# A minibinder on the helical face of a CHAD domain

The surface covered by this binder belongs to a CHAD domain-containing protein from Streptomyces. It is built mostly from helices, whose leucines and alanines form a nonpolar patch bordered by arginines, glutamines and tyrosines. The binder, 74 residues long, lays its first helix across the patch, while its second and third helices reach the edges.

Target sequence: MNELAGIADRLPLSTQIHPEPRSGTGEDLEDAIRDLTRRFTYLAYTVATRDRQAQRYPHRYTPQLREGTAALARAATPTGRALAALGEAVTAAGRLHHLTHSPPGTGYTGDLQHTRTVLADHITQARTQLFAAARQLRADAHRLLATQTPPAPAALTTRPVAAAPSSPRGRSR

Starting binder sequence: DEDEEDEEEFRRFQAVLYLARLFIEDEPEVQAFARLEDEYLNAEDPDEFFRENKDEMLSAARAAVAELEEHLAR

Modelled complex:
């Protein structure tokens, strides 16, 4: 399981969201945001760095590197969306805490239920984005690994008369 | 010619290893490769950096790919 799926697995399920001081929801959100921010930063900077390298050294920007960069970019979007959803979840969690510690006897029951639903929805959205990104990343990694094994080669390249003088630099066909 | 074949091998591994930190960041082989790749990408002359460090770079790349393959097989 990759790190994005691990972050999603550690987020609370909707049935575990409580306003009680012992719920741990705030700590879980903080941990997830810290970890996800680090991952999003890696994704975004790596894609940007590869784009600069492609402009500076275009001969080194192979189809395989382009596909690897595309794979990172595909993960960056849902990672960013998940982080945004967790930011909204933090807002909802703070509101839930305030409502729980307000004096009783006002019509807060509907506000509490609504705020729990909003919190759960944002967390669910983040989990959905992360699991989808994790599945796509695993598929992309398998595909890229499969292209790393060159075709079984040797018989064609064992023509001794042609190999030495006609072996051009940098040409792989 | 050997340098060109080694560079092509490195570039094939490089494409895969962009993803390795998302799966196995803590593995020493992946950290070693990431450090060397960062120096390579930020070098004033990356072709010269590769020529001077190619044995270490290829060794790190091969080890990191093996770790990724093992991880994905689980």
């Amino acid at each position: 399981m990759n790190e994005l799926a691990g972050i999603a697995d550690r987020l609370p399920l909707s049935t575990q969201i409580h306003p009680e001081p012992r719920s741990g929801t705030g700590e879980d959100l903080e941990d997830a945001i810290r970890d996800l921010t680090r991952r999003f930063t890696y994704l975004a900077y790596t894609v940007a760095t590869r784009d600069r390298q492609a402009q500076r050294y275009p001969h080194r920007y192979t189809p395989q590197l382009r596909e690897g960069t595309a794979a990172l970019a595909r993960a960056a979007t849902p990672t960013g969306r998940a982080l945004a959803a967790l930011g909204e979840a933090v807002t909802a969690a703070g509101r839930l805490h305030h409502l729980t510690h307000s004096p009783p006897g006002t019509g807060y029951t509907g506000d509490l239920q609504h705020t729990r639903t909003v919190l759960a929805d944002h967390i669910t959205q983040a989990r959905t984005q992360l699991f989808a990104a994790a599945r796509q990343l695993r598929a992309d990694a398998h595909r890229l690994l499969a292209t790393q094994t060159p075709p079984a080669p040797a018989a064609l390249t064992t023509r001794p008369v042609a190999a030495a003088p006609s072996s051009p630099r940098g040409r792989s066909r | 010619d050997e340098d060109e074949e080694d560079e092509e091998e490195f570039r094939r591994f490089q494409a895969v290893l962009y993803l390795a930190r998302l799966f196995i960041e803590d593995e020493p082989e992946v950290q070693a490769f990431a450090r060397l790749e960062d120096e390579y990408l930020n070098a004033e002359d990356p072709d010269e950096f590769f020529r001077e460090n190619k044995d270490e770079m290829l060794s790190a790349a091969r080890a990191a790919v093996a770790e990724l393959e093992e991880h994905l097989a689980r």

All structures and outcomes here are computed, and none is a laboratory measurement. Each design makes replacements in the parent, the best binder up to that point, and is compared with it.

## Design 1: E25I and E44L

Binding with E25I and E44L is predicted to hold. In a binder loop, E25 forms salt bridges with target R38 and R39 but lies near the like-charged target E3. Isoleucine gives up both attraction and repulsion, which may roughly cancel. Binder position 44 only grazes the target with either side chain. The starting design remains the parent.

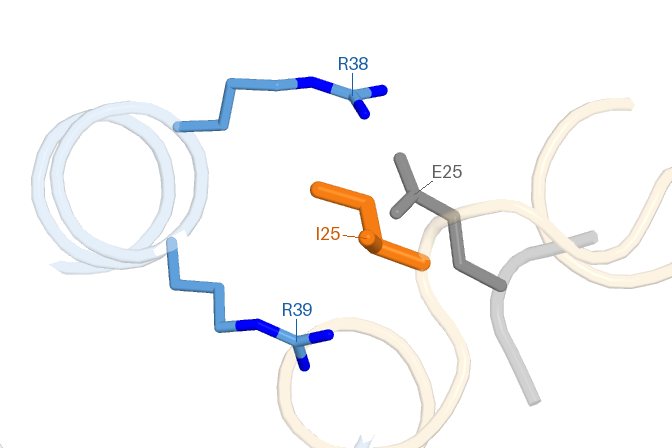
E25I beside target R38 and R39, with the old side chain gray, the new one orange and the target's residues blue. These views use one predicted model apiece and draw its polar contacts as dashes; a bond that most other predictions lack is treated as absent in the text.

## Design 2: A15D and Y18F

For the A15D and Y18F variant, we'd expect weaker binding than the parent's. Both sites are in the binder's first helix: A15 rests against target Q64 and L65, while Y18 lies against target L65, G68, T69 and L72 and hydrogen-bonds to R50. The variant cannot be placed reliably, so its contacts are unknown. A charge beside leucine and the missing tyrosine hydroxyl are both plausible costs. Neither replacement is kept.

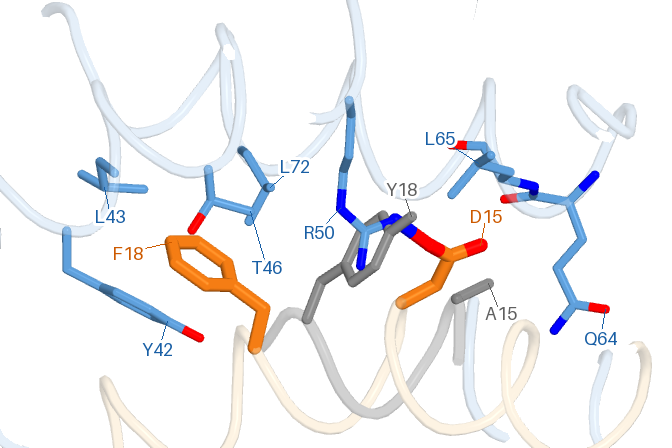
Y18F and A15D, with target Y42, R50, Q64, L65 and L72.

## Design 3: A15L and Y18Q

A15L and Y18Q presumably make the binder inferior to the parent in predicted binding. Binder L15 adds contact with target G68. Binder Q18 still hydrogen-bonds to target R50 but leaves L65, G68 and T69, and the whole binder shifts. Leucine may be too bulky here, or glutamine a poor substitute for the broad ring. The parent stays.

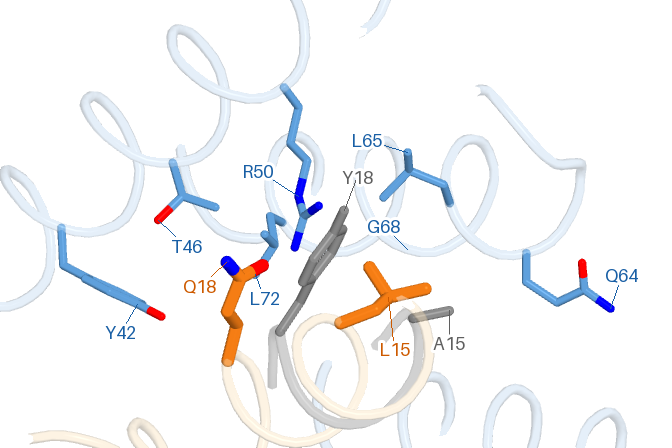
Y18Q and A15L among target Y42, T46, R50, L65 and G68.

## Design 4: E69Y and L72Q

The E69Y and L72Q variant is predicted to bind the target worse. In the binder's third helix, E69 leans on target L145, and L72 sits against target R138, A141 and H142. No dependable arrangement emerges for the variant. Polar glutamine may suit that spot less well than leucine, though the new tyrosine could also be responsible. Both are discarded.

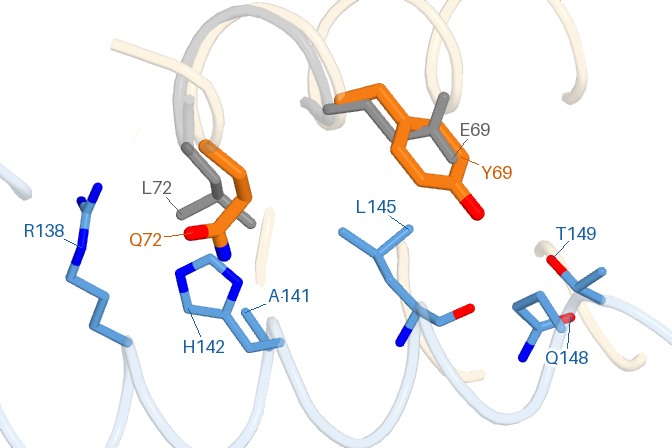
L72Q and E69Y laid onto the parent's pose, near target R138, A141, H142 and L145.

## Design 5: L22P and P46K

Introducing L22P and P46K decreases predicted affinity. Binder L22, late in the first helix, nestles against target Y42, L43 and L137 and makes a backbone-to-backbone hydrogen bond with target E3. Proline, which is shorter and has no amide hydrogen, loses L137 and E3 while gaining a hydrogen bond to target R39. Binder K46 adds contact with target R60, although their charges are alike. The parent is retained.

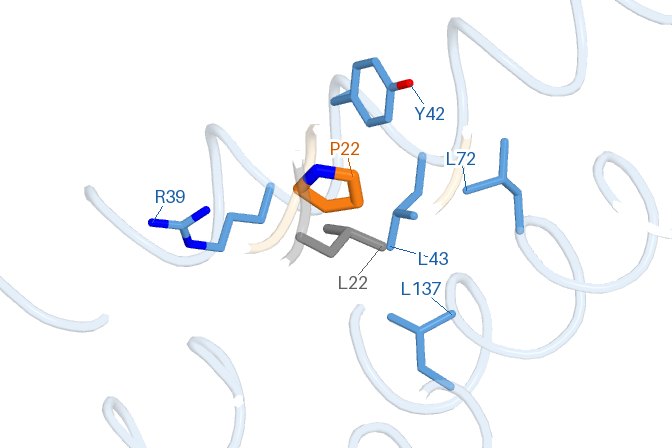
L22P with target R39, Y42, L43 and L137.

## Design 6: R12E and L41V

Set against the parent, the R12E and L41V variant is computed to bind better. In the first helix, position 12 trades a backbone-mediated hydrogen bond with target Q148 for contact with Q64 and a hydrogen bond to T149. In the second, V41 keeps leucine's hydrogen bond to target Q53 and now rests against R50. Glutamate may suit the arginine-rich target better, but the two contributions cannot be separated. This design becomes the parent.

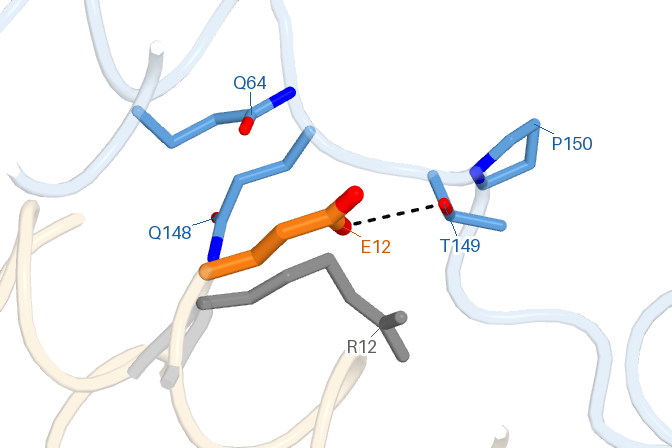
R12E near target Q64, Q148 and T149.

## Design 7: E7M and A15G

Predicted binding improves with E7M and A15G. Binder M7 gives up glutamate's salt bridge with target R60, and G15 only brushes target Q64 and L65. Nearby, binder Y18 gains contact with target T69, and binder E12 exchanges its T149 hydrogen bond for one with target Q64. Removing the methyl group may let the helix settle, consistent with the poorer designs carrying aspartate or leucine at 15, although none isolates that position. Both replacements are carried forward.

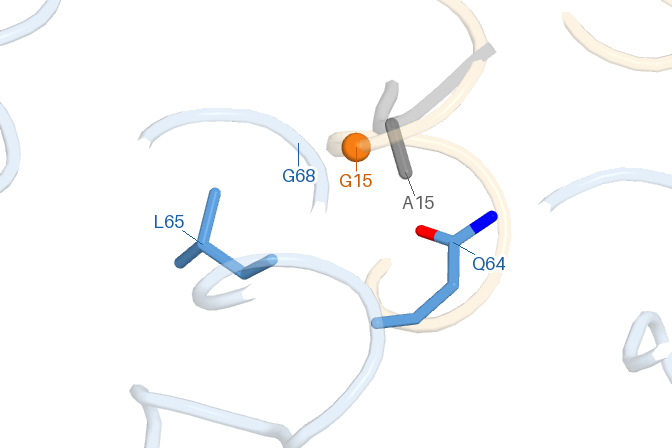
A15G facing target Q64, L65 and G68.

## Design 8: E25Q and D38M

We'd expect the E25Q and D38M variant to bind more weakly than the parent. Binder Q25 swaps its salt bridges for hydrogen bonds to target E3 and R39. In the second helix, M38 loses aspartate's salt bridge with target R50 and finds no lasting partner. Since design 1 tolerates an uncharged position 25, D38M is the likelier cause. Neither is adopted.

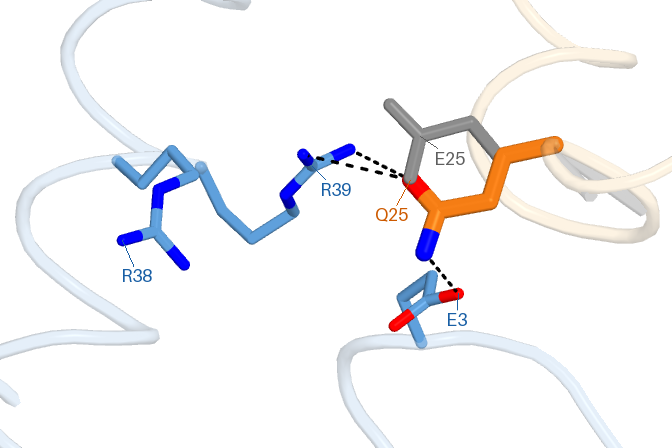
E25Q with target E3, R38 and R39.

## Design 9: D6P and L22I

In predicted binding, D6P and L22I make the binder far inferior to the parent. Binder I22 keeps leucine's nonpolar partners and adds target L72, but loses the backbone bond to target E3, as proline does. Binder Y18 and L19 also lose contacts. Branching next to the backbone may disturb the fit, and P6, though not engaging the target, could distort the first helix. The parent stands.

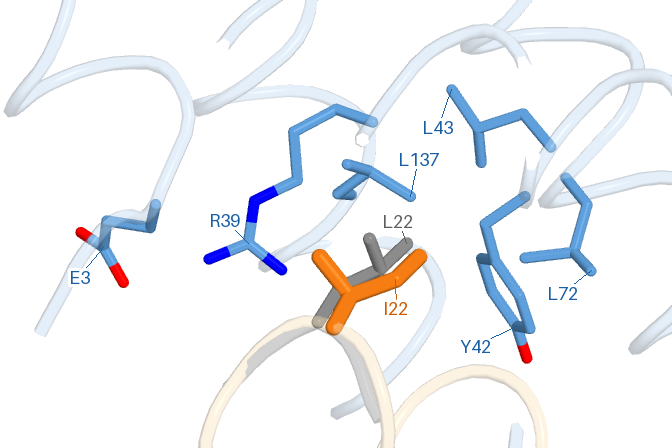
L22I among target E3, Y42, L43, L72 and L137.

## Design 10: E9Y and L72Y

The E9Y and L72Y variant binds far worse in the prediction. Binder E9 has no persistent contact to lose, whereas binder L72 fits against target R138, A141 and H142. A large, rigid ring may be hard to accommodate there, but the variant's placement is too uncertain to show a clash. Both are dropped.

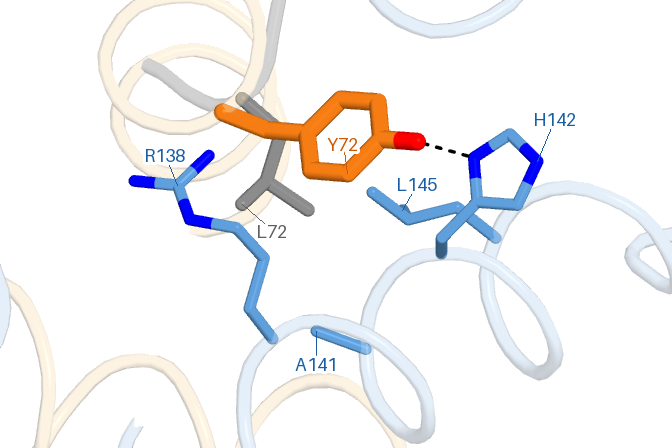
L72Y with target R138, A141, H142 and L145.

## Design 11: E8D and R11H

Introducing E8D and R11H lowers the expected affinity. Position 8, in the first helix, makes no lasting contact either way. Binder H11 still touches target R60 without arginine's like charge, and hydrogen-bonds to target T62 instead of resting on it. However, binder E12 and V41 lose hydrogen bonds to target Q64 and Q53, respectively, which may outweigh the relief of repulsion. The parent is unchanged.

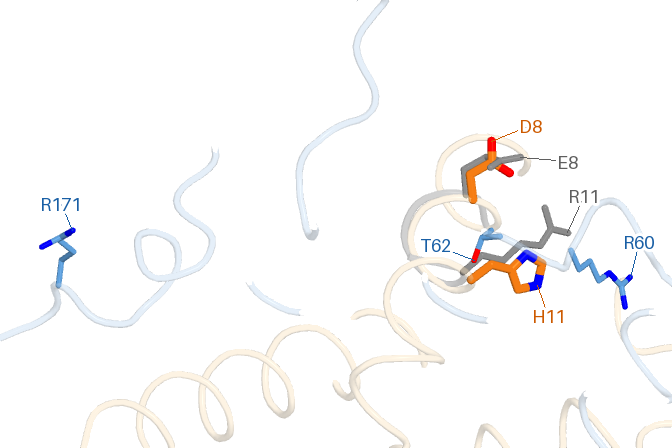
R11H and E8D, with target R60 and T62.

## Design 12: E37K and H71F

Compared with the parent, the E37K and H71F variant has far poorer predicted binding. Binder E37, in the second helix, forms a salt bridge with target R50, while binder H71 merely grazes target M1. The variant has no trustworthy position on the target. Putting a positive charge beside R50 is the more obvious liability. Neither replacement is retained.

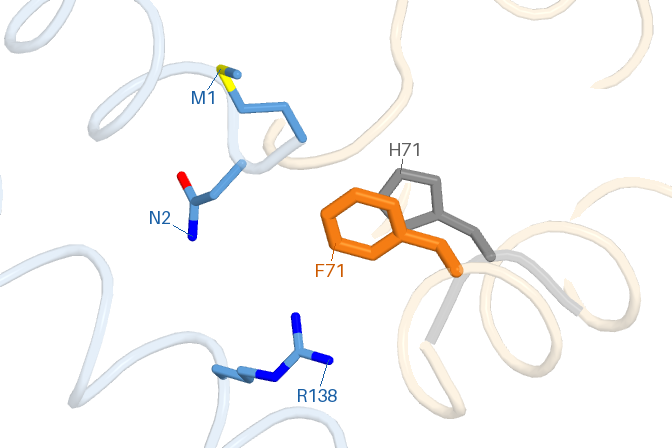
H71F near target M1, N2 and R138.

## Design 13: E8K and E37Q

Binding with E8K and E37Q is predicted to worsen greatly. Binder K8 stays clear of the target, and Q37 loses the salt bridge with target R50 without forming a substitute. Together with design 12, this suggests that position 37 needs its negative charge, although K8 also makes the binder less acidic. The parent is kept.

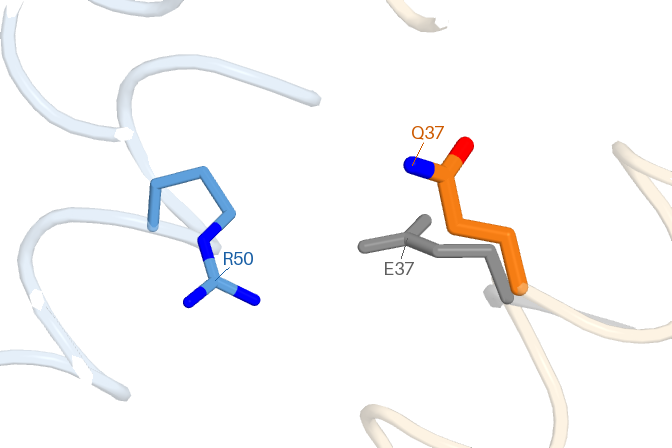
E37Q beside target R50.

## Design 14: L72M

For the L72M variant, we'd expect stronger binding than the parent's. Methionine loses a backbone-mediated hydrogen bond with target R138, but still lies against R138, A141 and H142 and extends to target L145. As the only replacement, it earns the credit. Its flexible, nonpolar chain probably follows this surface better than leucine, and better than polar glutamine or bulky tyrosine. This design is the new parent.

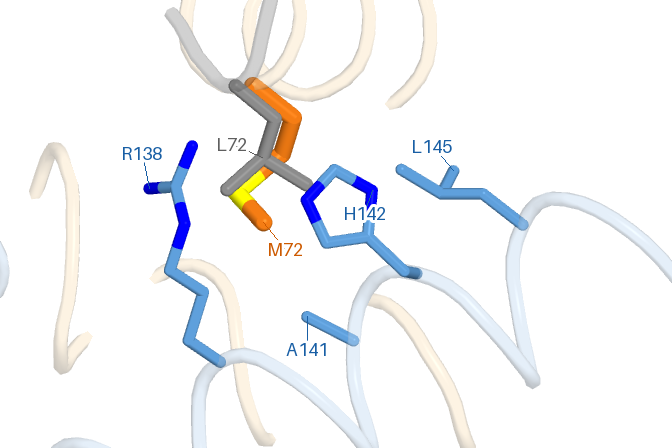
L72M against target R138, A141, H142 and L145.

## Design 15: E12R and Q14M

E12R and Q14M are predicted to leave the binder far inferior to the parent. The restored R12 keeps a hydrogen bond with target Q148 but loses the one with Q64, while binder M14 touches target L65 just as glutamine does. Binder Y18 and L19 lose contacts, and the salt bridge from binder D38 to target R50 disappears. Like design 6, this points toward glutamate at 12 without isolating it. Both are set aside.

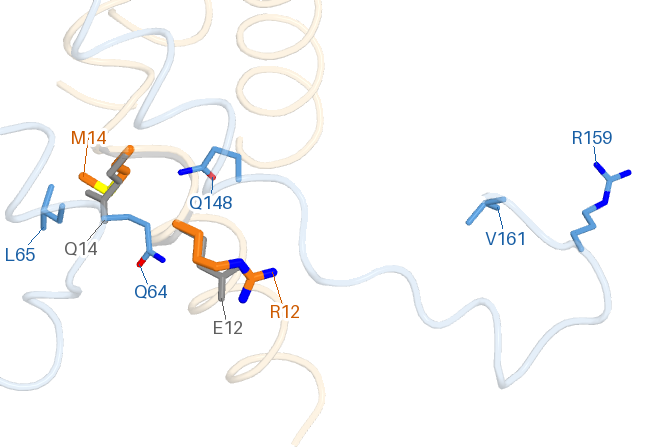
E12R and Q14M, with target Q64, L65 and Q148.

## Design 16: F13E and D47E

The F13E and D47E variant is modelled as binding worse. Position 13, in the first helix, hardly meets the target with either residue. In the third helix, lengthening binder D47 replaces its salt bridge to target R60 with a hydrogen bond to H59, suggesting that reach matters as well as charge. Losing F13 might also unsettle the binder's fold. The parent remains.

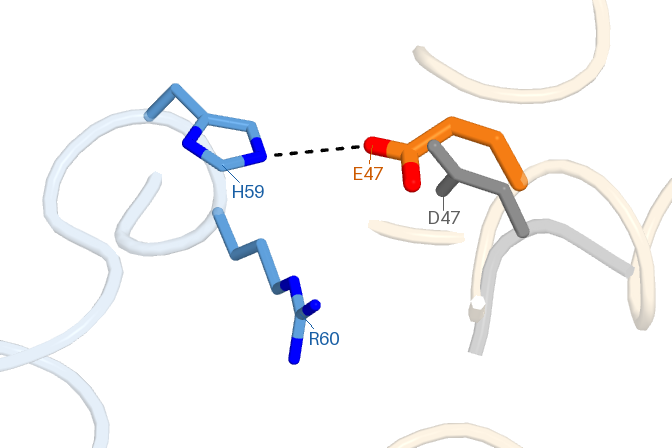
D47E with target H59 and R60.

## Design 17: Y18D and V65L

Introducing Y18D and V65L sharply decreases predicted affinity. Binder D18 gains a salt bridge with target R50 but abandons target T46, L65 and T69, and the binder shifts. Binder position 65, in the third helix, only skims target L145 before and after. The new charge pair apparently cannot replace the ring's broad contact. Neither replacement is carried forward.

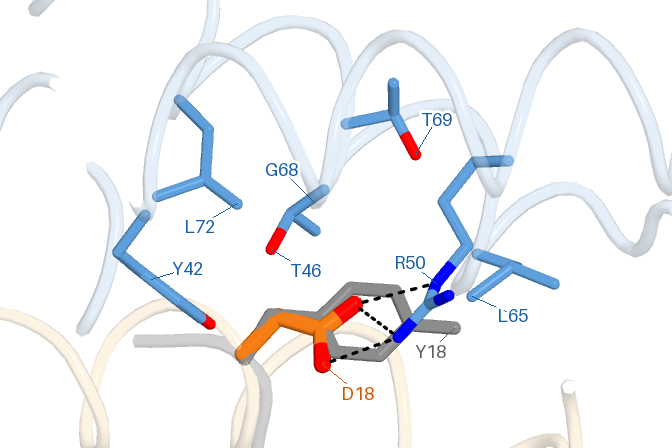
Y18D among target Y42, T46, R50, L65, T69 and L72.

## What the target wants from a binder

The best overall is design 14, which carries E7M, R12E, A15G, L41V and L72M. Its interface is modelled with confidence, and its predicted binding is far better than the starting design's.

Final binder sequence: DEDEEDMEEFREFQGVLYLARLFIEDEPEVQAFARLEDEYVNAEDPDEFFRENKDEMLSAARAAVAELEEHMAR

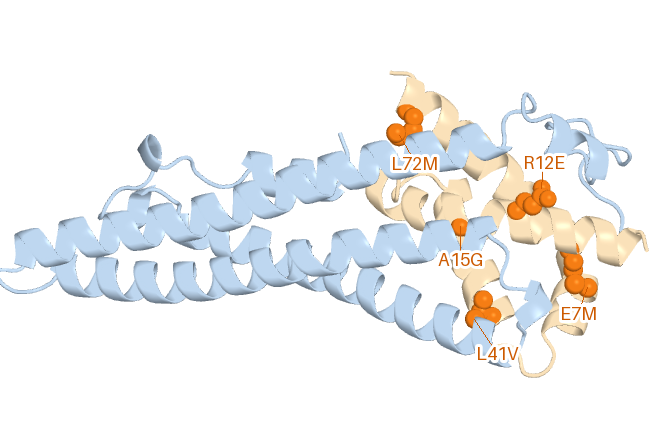
The whole final complex, with the target pale blue, the binder pale orange and the side chains that differ from the start as orange spheres.

The predictions favor a first helix that presents V16, L19, L22 and F23 to the nonpolar surface around target L43, L72, L137, A141 and L144, though only L22 of these is varied here. They favor tyrosine at 18, with both ring and hydroxyl, very little bulk at 15, and glutamate at 12. In the third helix, flexible, nonpolar methionine at 72 is the one gain traced to a single replacement.

At the edges, they favor acidic residues facing arginines: binder E37 and D38 at target R50, with V41 alongside, and the short binder D47 at target R60. Charge at 25 appears dispensable. With the caution that most evidence comes from paired replacements, the things to avoid are larger residues at 15, substitutes for Y18, proline or isoleucine at 22, glutamine or tyrosine at 72, and loss of the negative charges beside target R50.